Mutating an antibody Fv against a bacterial DUF5615 domain-containing protein

Target sequence: MQFLLDSCISSFAVRDLRSANYNALWIPEGGEDPGDEVIMRRALDENLILVTADKDFGELIFIYNKPHPAIIRLVDIPAKDQGKILLRLIEKHKDILEKKVIITVDRYRVRIRINE

Starting heavy-chain and light-chain variable domains: VH: EVQLQQSGPELVQPGASVKISCKTSGYTFTGFAIHWVKQSHGKSLEWIGGIYTSSGKTSYKQSFKDKATLTVDKSSSTAYMELNSLTSEDSAVYYCATTAFRYWGQGTLVTVSA VL: DILLTQSPAILSVSPGERVSFSCRASQSVENRLHWFQQRINGSPRLLIEYVDLLQSGIPSRFSGSGSGTDFTLTINSVESEDIADYYCQQSKSFLTTFGSGTKLEIK

This is the structural model for those sequences.
Amino acid sequence: MQFLLDSCISSFAVRDLRSANYNALWIPEGGEDPGDEVIMRRALDENLILVTADKDFGELIFIYNKPHPAIIRLVDIPAKDQGKILLRLIEKHKDILEKKVIITVDRYRVRIRINE
Amino acid sequence: EVQLQQSGPELVQPGASVKISCKTSGYTFTGFAIHWVKQSHGKSLEWIGGIYTSSGKTSYKQSFKDKATLTVDKSSSTAYMELNSLTSEDSAVYYCATTAFRYWGQGTLVTVSA
Amino acid sequence: DILLTQSPAILSVSPGERVSFSCRASQSVENRLHWFQQRINGSPRLLIEYVDLLQSGIPSRFSGSGSGTDFTLTINSVESEDIADYYCQQSKSFLTTFGSGTKLEIK
């Protein structure tokens, strides 16, 4: 299980995932942000779980019905809490993260959409 | 075991160009980027720029934008840095490194002499 | 550019002593501060990511601490193999910078 974290995700989350021995790539470590389409294509082609706070990823998939990787969206989650929430989410939902799922997490709830 | 093997030392004239290669092996995770770093004798490390190996997108420190050109050849898993219009100020060891500077090449000495 | 100032420029200590390396940033880099070792004629080697995350294969005598603008690398009990230059590096933005370095000498 391998993760791709976009630039909206905090460095605290990167540290927390790596400290727990997860393989996590973080876009800012490669240089200037290459843009959402490049990030999405890479996650899809290489079967990475995309972690983002970007609202547009959800809208693009919904509107255009595009192929997508498994996606975890963190909405309004404080930077220091992102890693802890991710670790709990991964532990609880390991089996569905192997599917083309979209999981949206905010301060109040977890919403799961499974693409058939 | 990620390995970065750089091309050998260069002794060149002022005004010339040099192209340094950085061949990677021990397959790294996708999202792999190559960074380039300059170290003048007895000095600290200076980031030159980086390149995403999948897309070829580059980022440069402003002072190197007209000095260095970064490219990749995906089929050979090799990154390149070309330095143009060399002066004595360009004499240094040049390193390539992976994303987050986790793995480094052995360095390439460039000497620019009159 | 974010300036990283390392002090002192040279540390000279006896084997077995505890030594600390200082790195100060010109502005907050949050936890995006990393430490490297460079032995003579060698390439830089990543020791610690994100302030305190010790890398695989690095001896447990190395540790890191700090936040924001003030950071410390510590060797709890210095060994002769630790003779090297030590650099901090910030990754707050893609325009990464390295510190001026601290040379460790063993008496």

The site on this DUF5615 protein includes helical residues Ser11, Phe12, Val14, Arg15, Arg18 and Ser19, strand residues Leu25 and Trp26, the stretch from Glu29 to Glu32, and helical Arg42 and Glu46. At the start, the light chain mostly faces the first group, and the heavy chain mostly faces the Glu29 stretch and the residues beyond it. Numbering is sequential along each chain, rather than by an antibody scheme.

All structures and binding changes here come from computer prediction, with nothing measured in the lab. Each variant is made from, and compared with, the best design so far, called the parent sequence.

1. Heavy-chain p.Phe29Tyr, p.Ser55Ile and p.Ala100Tyr together are predicted to impair binding. In CDR-H3, Tyr100 reaches target Arg18 and Leu25 as well as Glu29, which alanine already touched, and Ile55 settles against target Val38. However, position 29 loses target Leu25, and heavy-chain Tyr52 loses its hydrogen bond to the backbone of target Ile27. The larger side chains may gain packing by displacing their neighbours.

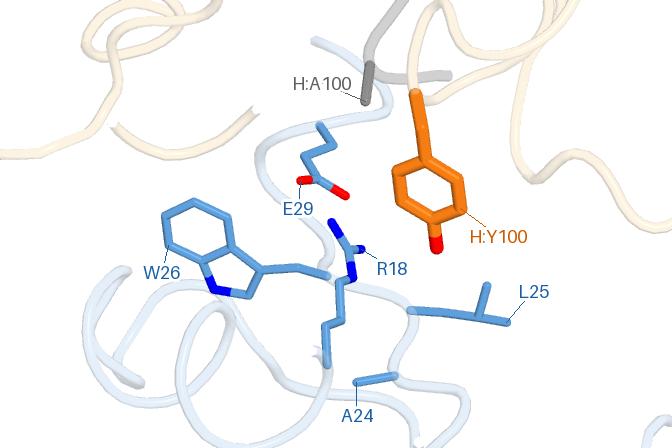
Heavy-chain p.Ala100Tyr near target Arg18, Leu25 and Glu29, with the old side chain gray, the new one orange and target residues blue. Dashes in these pictures mark polar contacts in a single prediction; only those that persist from model to model count as bonds in the text.

2. With light-chain p.Val51Ala and p.Phe94Asn, the modelled interaction gets stronger. Position 51 has no lasting target contact either way, and Asn94 gives up the phenylalanine's packing on target Gly31 and Glu32. Elsewhere, heavy-chain Arg102 gains a salt bridge to target Glu29, while heavy-chain Gly31 and His35 lose hydrogen bonds. Removing bulk may let the Fv settle differently, though neither mutation can be credited alone. Both enter the parent sequence.

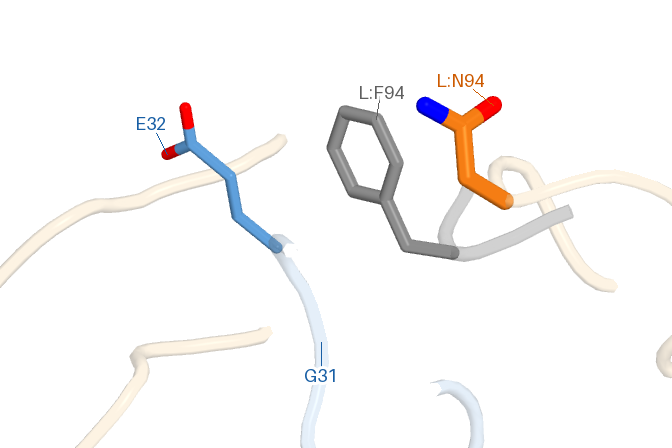
Light-chain p.Phe94Asn beside target Gly31 and Glu32.

3. Combining heavy-chain p.Arg102Tyr with light-chain p.Asp52Glu is predicted to destabilize the complex greatly. The variant has no reliable placement, so only the parent's contacts can guide us. There, Arg102 pairs with target Glu29 and Asp52 with target Arg15. Tyrosine removes one charge and glutamate extends the other, plausibly disturbing two salt bridges at once.

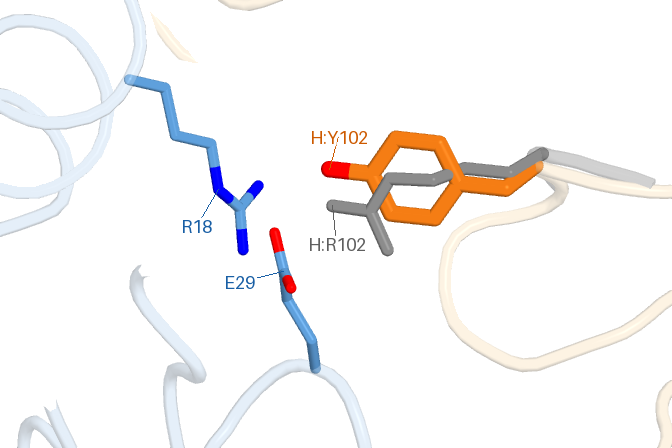
Heavy-chain p.Arg102Tyr laid onto the parent's pose, with target Arg18 and Glu29.

4. Heavy-chain p.Ala33Ser with light-chain p.Tyr50Pro and p.Asp52Lys makes the modelled interaction much weaker, and the binding geometry becomes uncertain. Ala33 only grazed target Gly30, but Tyr50, in CDR-L2, lay against target Ser11, Val14, Arg15 and Trp26 and hydrogen-bonded to Glu29. Proline offers neither the broad ring nor the hydroxyl, and Lys52 would face target Arg15 with a like charge. Either could be costly.

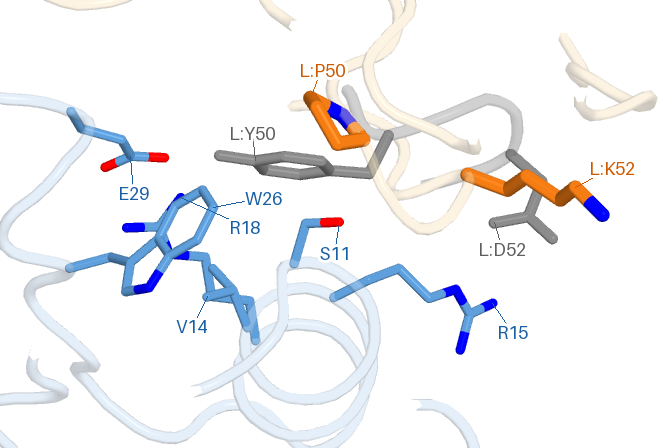
Light-chain p.Tyr50Pro and p.Asp52Lys laid onto the parent's pose, among target Ser11, Val14, Arg15, Trp26 and Glu29.

5. On its own, heavy-chain p.Arg102Val is predicted to impair binding. Arginine sits near target Arg18, a like charge, but also pairs with target Glu29. The short, nonpolar valine keeps no consistent target contact. The lost attraction apparently outweighs any relief from repulsion.

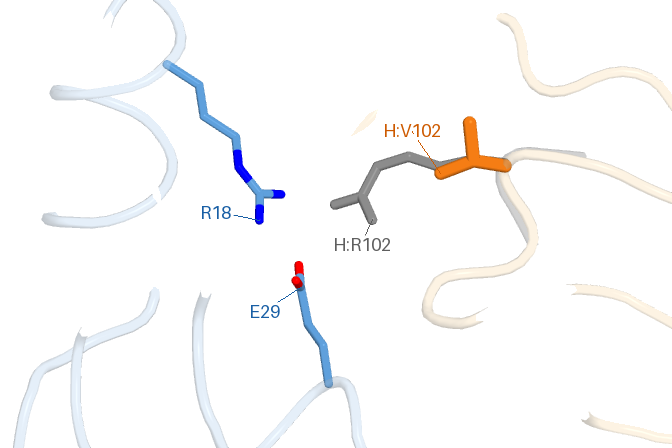
Heavy-chain p.Arg102Val with target Arg18 and Glu29.

6. Heavy-chain p.Arg102Ala gives a weaker modelled interaction. Like valine, alanine cannot replace the salt bridge to target Glu29 and makes no lasting contact. Since this small, unbranched residue also loses ground, the likely problem is the missing long, positive side chain rather than valine's shape.

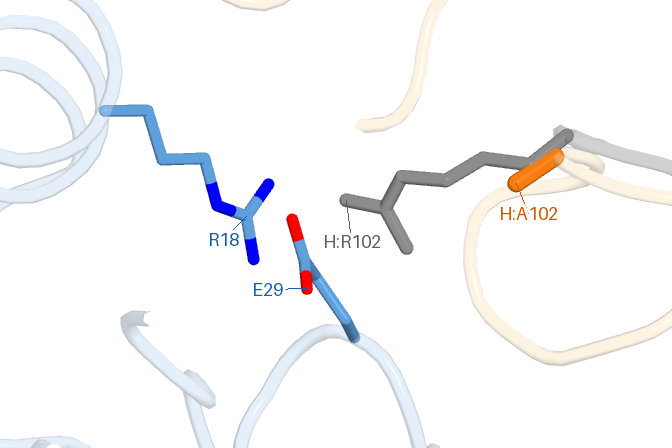
Heavy-chain p.Arg102Ala with target Arg18 and Glu29.

7. Heavy-chain p.Tyr52Phe and p.Thr99Ile, together with light-chain p.Tyr50Lys, are predicted to impair binding severely. No dependable pose emerges. In the parent, Tyr52 rests on target Gly30 and Gly31, and Thr99 on target Glu29; both replacements remove a hydroxyl. Lys50 trades the widely contacting ring for a flexible positive chain beside target Arg15. That makes it a reasonable suspect, although the three effects cannot be separated.

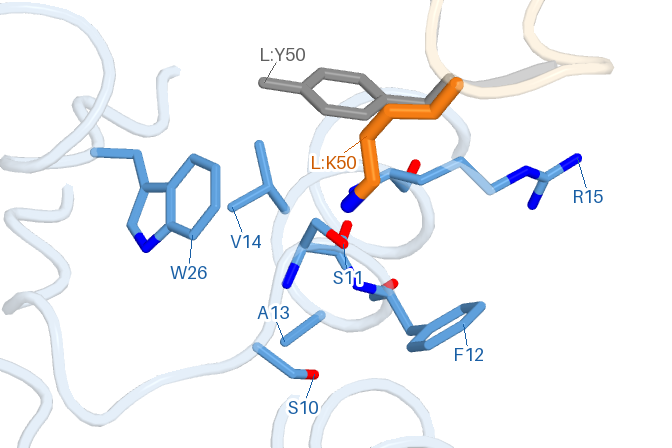
Light-chain p.Tyr50Lys laid onto the parent's pose, near target Ser11, Val14, Arg15 and Trp26.

8. The modelled interaction gets far weaker with heavy-chain p.Gly31Gln and p.Tyr52Phe plus light-chain p.Asp52Gly, and the Fv cannot be placed with confidence. Heavy-chain Gly31 had no regular contact to lose, and Phe52 retains a ring that could cover target Gly30 and Gly31. The clearest chemical loss is the light-chain acid that paired with target Arg15, though the other mutations may contribute.

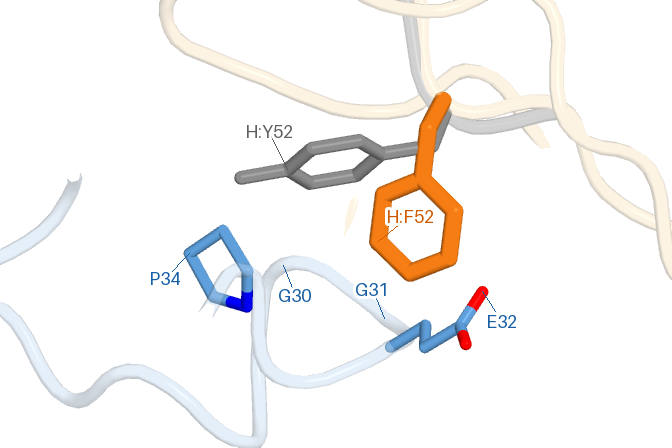
Heavy-chain p.Tyr52Phe laid onto the parent's pose, with target Gly30, Gly31, Glu32 and Pro34.

9. Light-chain p.Asp52Glu alone is predicted to destabilize the complex. Glutamate keeps the salt bridge to target Arg15, and heavy-chain Phe32 and Ala33 even gain packing, but light-chain Asn31 no longer packs against target Ser11. The extra methylene may shift the light chain away from its preferred seat. The loss is milder than in variant 3, suggesting that replacing heavy-chain Arg102 added to the damage there.

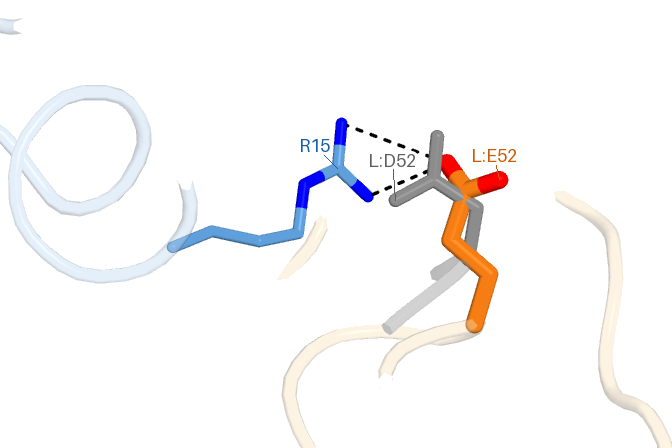
Light-chain p.Asp52Glu facing target Arg15.

10. For heavy-chain p.Tyr52Arg and p.Lys57Arg with light-chain p.Asn31Pro, the modelled interaction gets weaker. Arg52 leaves target Gly30 and Gly31 for Glu32, without forming a salt bridge, and Arg57 loses the lysine's faint contact with that glutamate. Heavy-chain Ser54 gains a hydrogen bond to it. In CDR-L1, Pro31 touches target Ser11, Phe12 and Arg15 but cannot reproduce asparagine's hydrogen bond to Ser11, one possible source of the decline.

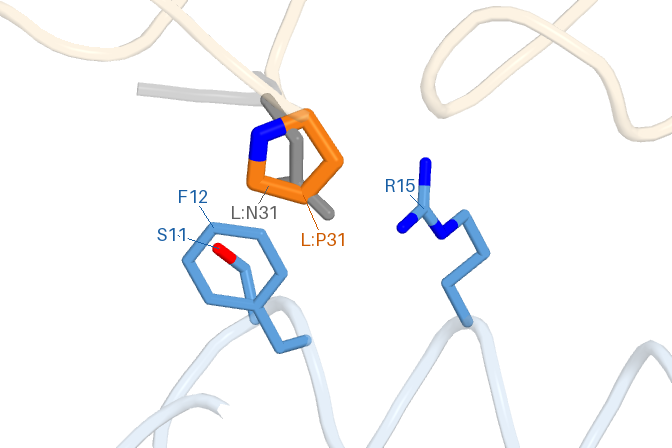
Light-chain p.Asn31Pro against target Ser11, Phe12 and Arg15.

11. Heavy-chain p.Ala100Ser with light-chain p.Asn31His and p.Arg32Thr is predicted to impair binding sharply, leaving the pose unresolved. Ala100 just brushed target Glu29, whereas Asn31 and Arg32 together covered target Ser11, Phe12 and Trp26. Histidine changes the hydrogen-bonding geometry, and threonine probably lacks arginine's reach toward the tryptophan, so this patch may be loosened at two points.

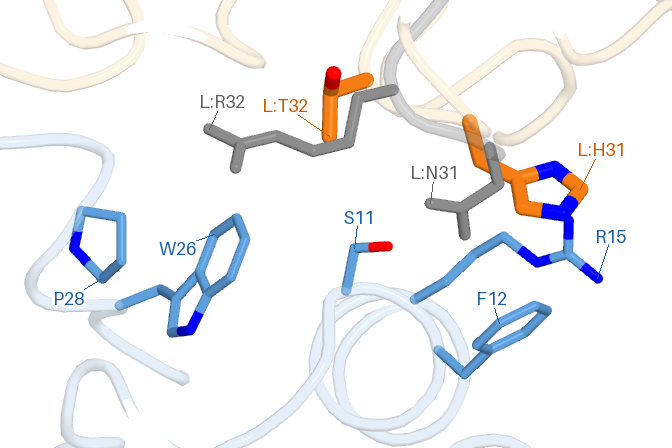
Light-chain p.Asn31His and p.Arg32Thr near target Ser11, Phe12 and Trp26.

12. Heavy-chain p.Gly31Ser, joined by light-chain p.Asn31Ser and p.Leu53Ile, is predicted to destabilize the complex strongly. There is no trustworthy pose to inspect. The glycine had no lasting contact, but light-chain Ser31 may be too short to meet target Ser11 as asparagine did. Isoleucine branches closer to the backbone than Leu53, which lay on target Arg18 and Ser19. Conservative-looking changes can still alter the fit.

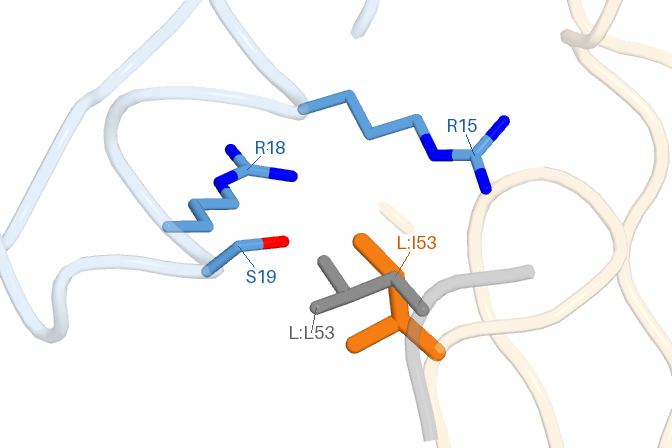
Light-chain p.Leu53Ile near target Arg15, Arg18 and Ser19.

13. Heavy-chain p.Gly31Tyr and p.Phe32Tyr with light-chain p.Leu95Arg are predicted to improve binding. None of these positions had a persistent target contact, and Arg95 still has none. In CDR-H1, Tyr31 now packs against target Arg42, hydrogen-bonds to Glu46 and forms a backbone-to-backbone hydrogen bond with target Gly31. Tyr32 covers target Gly30, and heavy-chain Ala100 closes on target Glu29. Tyrosine's ring and hydroxyl seem well suited to the arginine and glutamate pair, though no mutation is isolated. All three join the parent sequence.

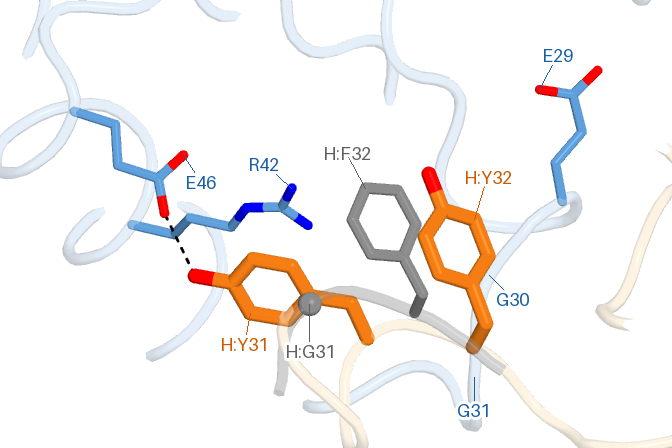
Heavy-chain p.Gly31Tyr and p.Phe32Tyr with target Gly30, Gly31, Arg42 and Glu46.

14. Light-chain p.Lys92Leu leaves the modelled interaction essentially unchanged. Neither side chain at this CDR-L3 position makes regular contact with the target, which probably explains why exchanging a charge for a hydrophobic group matters so little. The parent sequence keeps lysine.

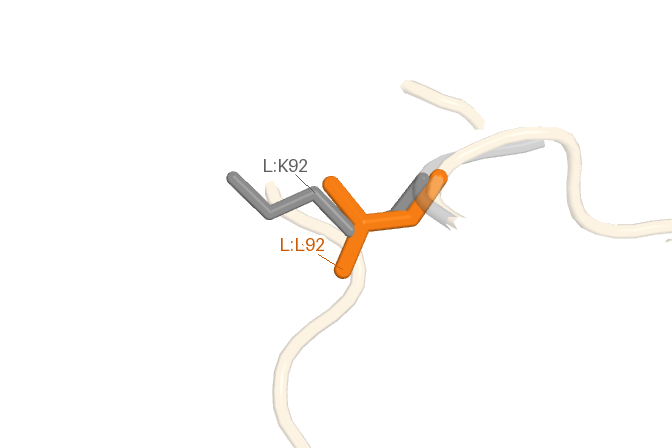
Light-chain p.Lys92Leu, with no target residue close enough to be drawn.

15. Pairing light-chain p.Glu49Asp with p.Leu53Gly is predicted to impair binding. At framework position 49, aspartate preserves both the salt bridge to target Arg18 and the proximity to like-charged target Glu29. Glycine surrenders leucine's packing on target Arg18 and Ser19 and only skims Arg15. Light-chain Tyr50 gains packing on target Glu29, but this apparently does not make up for the missing leucine or the shorter acid.

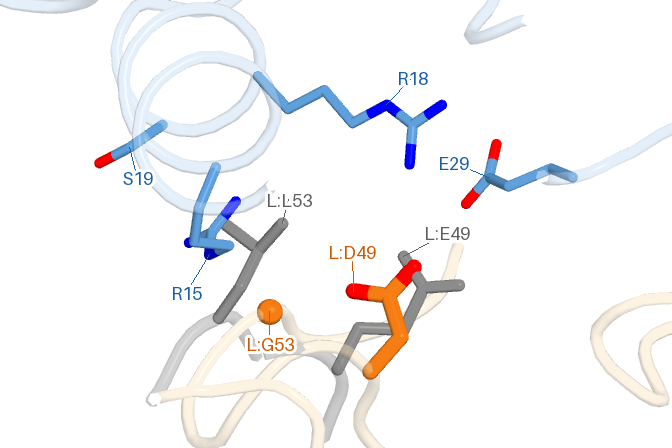
Light-chain p.Glu49Asp and p.Leu53Gly with target Arg15, Arg18, Ser19 and Glu29.

16. The single mutation light-chain p.Asn31Phe makes the modelled interaction much weaker. Asparagine hydrogen-bonded to both the side chain and the backbone of target Ser11. Phenylalanine touches target Ser11, Phe12 and Arg15 but makes neither bond. Light-chain Glu30 and Arg32 also lose packing on target Phe12 and Ser11, respectively, and heavy-chain Ala100 leaves target Glu29. Despite the aromatic neighbour, this spot appears to need a compact, precisely placed amide.

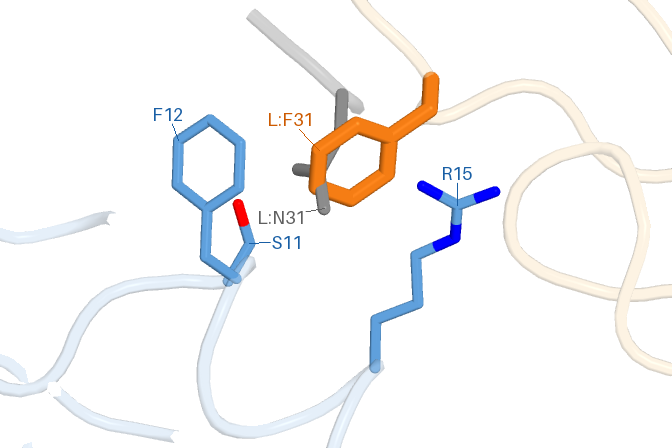
Light-chain p.Asn31Phe against target Ser11, Phe12 and Arg15.

17. Heavy-chain p.Tyr31His and p.Tyr52Arg are together predicted to destabilize the complex. His31 keeps the contacts with target Arg42 and Glu46 but loses the backbone hydrogen bond to target Gly31. Arg52 lies on target Gly31 and Glu32 as tyrosine did, again without a salt bridge. Heavy-chain Ser55 loses its hydrogen bond to target Glu32, and Ala100 its packing on target Glu29. The tyrosines may help position the surrounding loops.

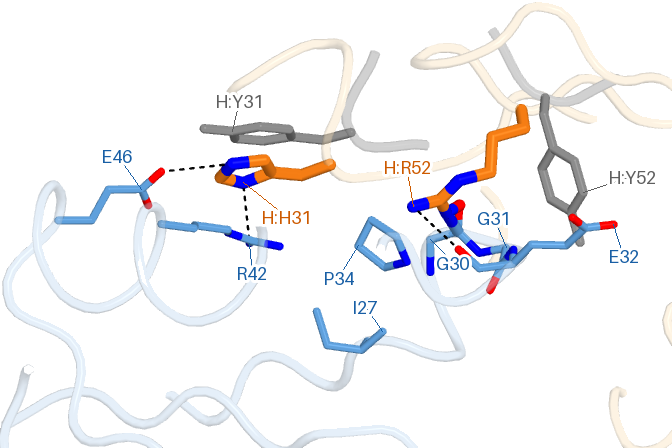
Heavy-chain p.Tyr31His and p.Tyr52Arg near target Gly31, Glu32, Arg42 and Glu46.

18. With heavy-chain p.Thr99Ile, the modelled interaction gets stronger. Threonine packed against target Glu29 and Gly30 and hydrogen-bonded to the Gly30 backbone, whereas isoleucine has no lasting target contact. The contacts therefore do not explain the gain; better packing within the antibody is one possibility. The mutation enters the parent sequence, although it was also present in variant 7, showing how a combination can mask a useful change.

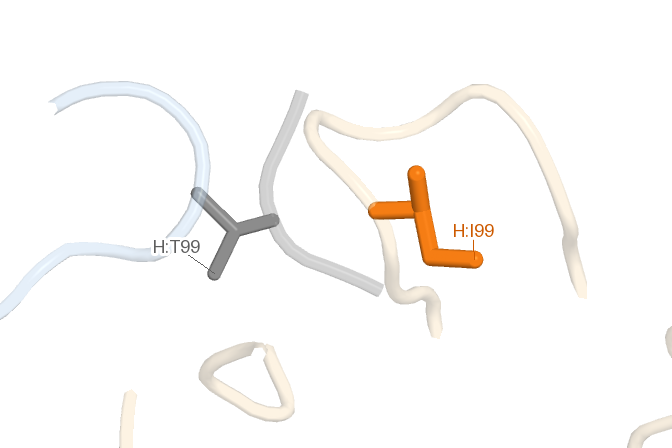
Heavy-chain p.Thr99Ile, with the old binder laid onto the new pose and no target residue close enough to be drawn.

Variant 18 is the best design overall, with a confidently modelled interface and far stronger predicted binding than the start. It carries heavy-chain p.Gly31Tyr, p.Phe32Tyr and p.Thr99Ile, and light-chain p.Val51Ala, p.Phe94Asn and p.Leu95Arg.

Final sequences: VH: EVQLQQSGPELVQPGASVKISCKTSGYTFTYYAIHWVKQSHGKSLEWIGGIYTSSGKTSYKQSFKDKATLTVDKSSSTAYMELNSLTSEDSAVYYCATIAFRYWGQGTLVTVSA VL: DILLTQSPAILSVSPGERVSFSCRASQSVENRLHWFQQRINGSPRLLIEYADLLQSGIPSRFSGSGSGTDFTLTINSVESEDIADYYCQQSKSNRTTFGSGTKLEIK

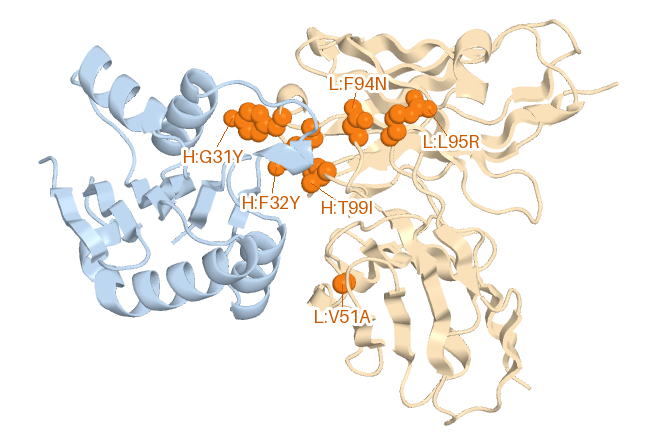
The whole final complex, with the target pale blue, the binder pale orange and side chains that differ from the start as orange spheres.

The predictions favor a close polar fit along the target's Ser11 helix. Single mutations support an asparagine at light-chain 31 for target Ser11, and the short acid aspartate at light-chain 52 for target Arg15. Around them, light-chain Tyr50 supplies a broad ring and a hydrogen bond to target Glu29, Arg32 reaches target Trp26, Glu49 pairs with target Arg18, and Leu53 covers target Arg18 and Ser19. These four were changed only in combinations, so their individual importance is less certain.

On the heavy chain, the predictions favor a long positive side chain at 102 for target Glu29, isoleucine over threonine at 99, and tyrosines at 31, 32 and 52. The tyrosines, also tested only in combinations, cover the target's Gly30 to Glu32 stretch and reach its Arg42 and Glu46. The models argue against a bulky hydrophobe facing target Ser11, against removing, reversing or lengthening the acid facing target Arg15, and against giving up the salt bridge to target Glu29. Extra contacts seem of little value when they come at the expense of these well-placed polar partners.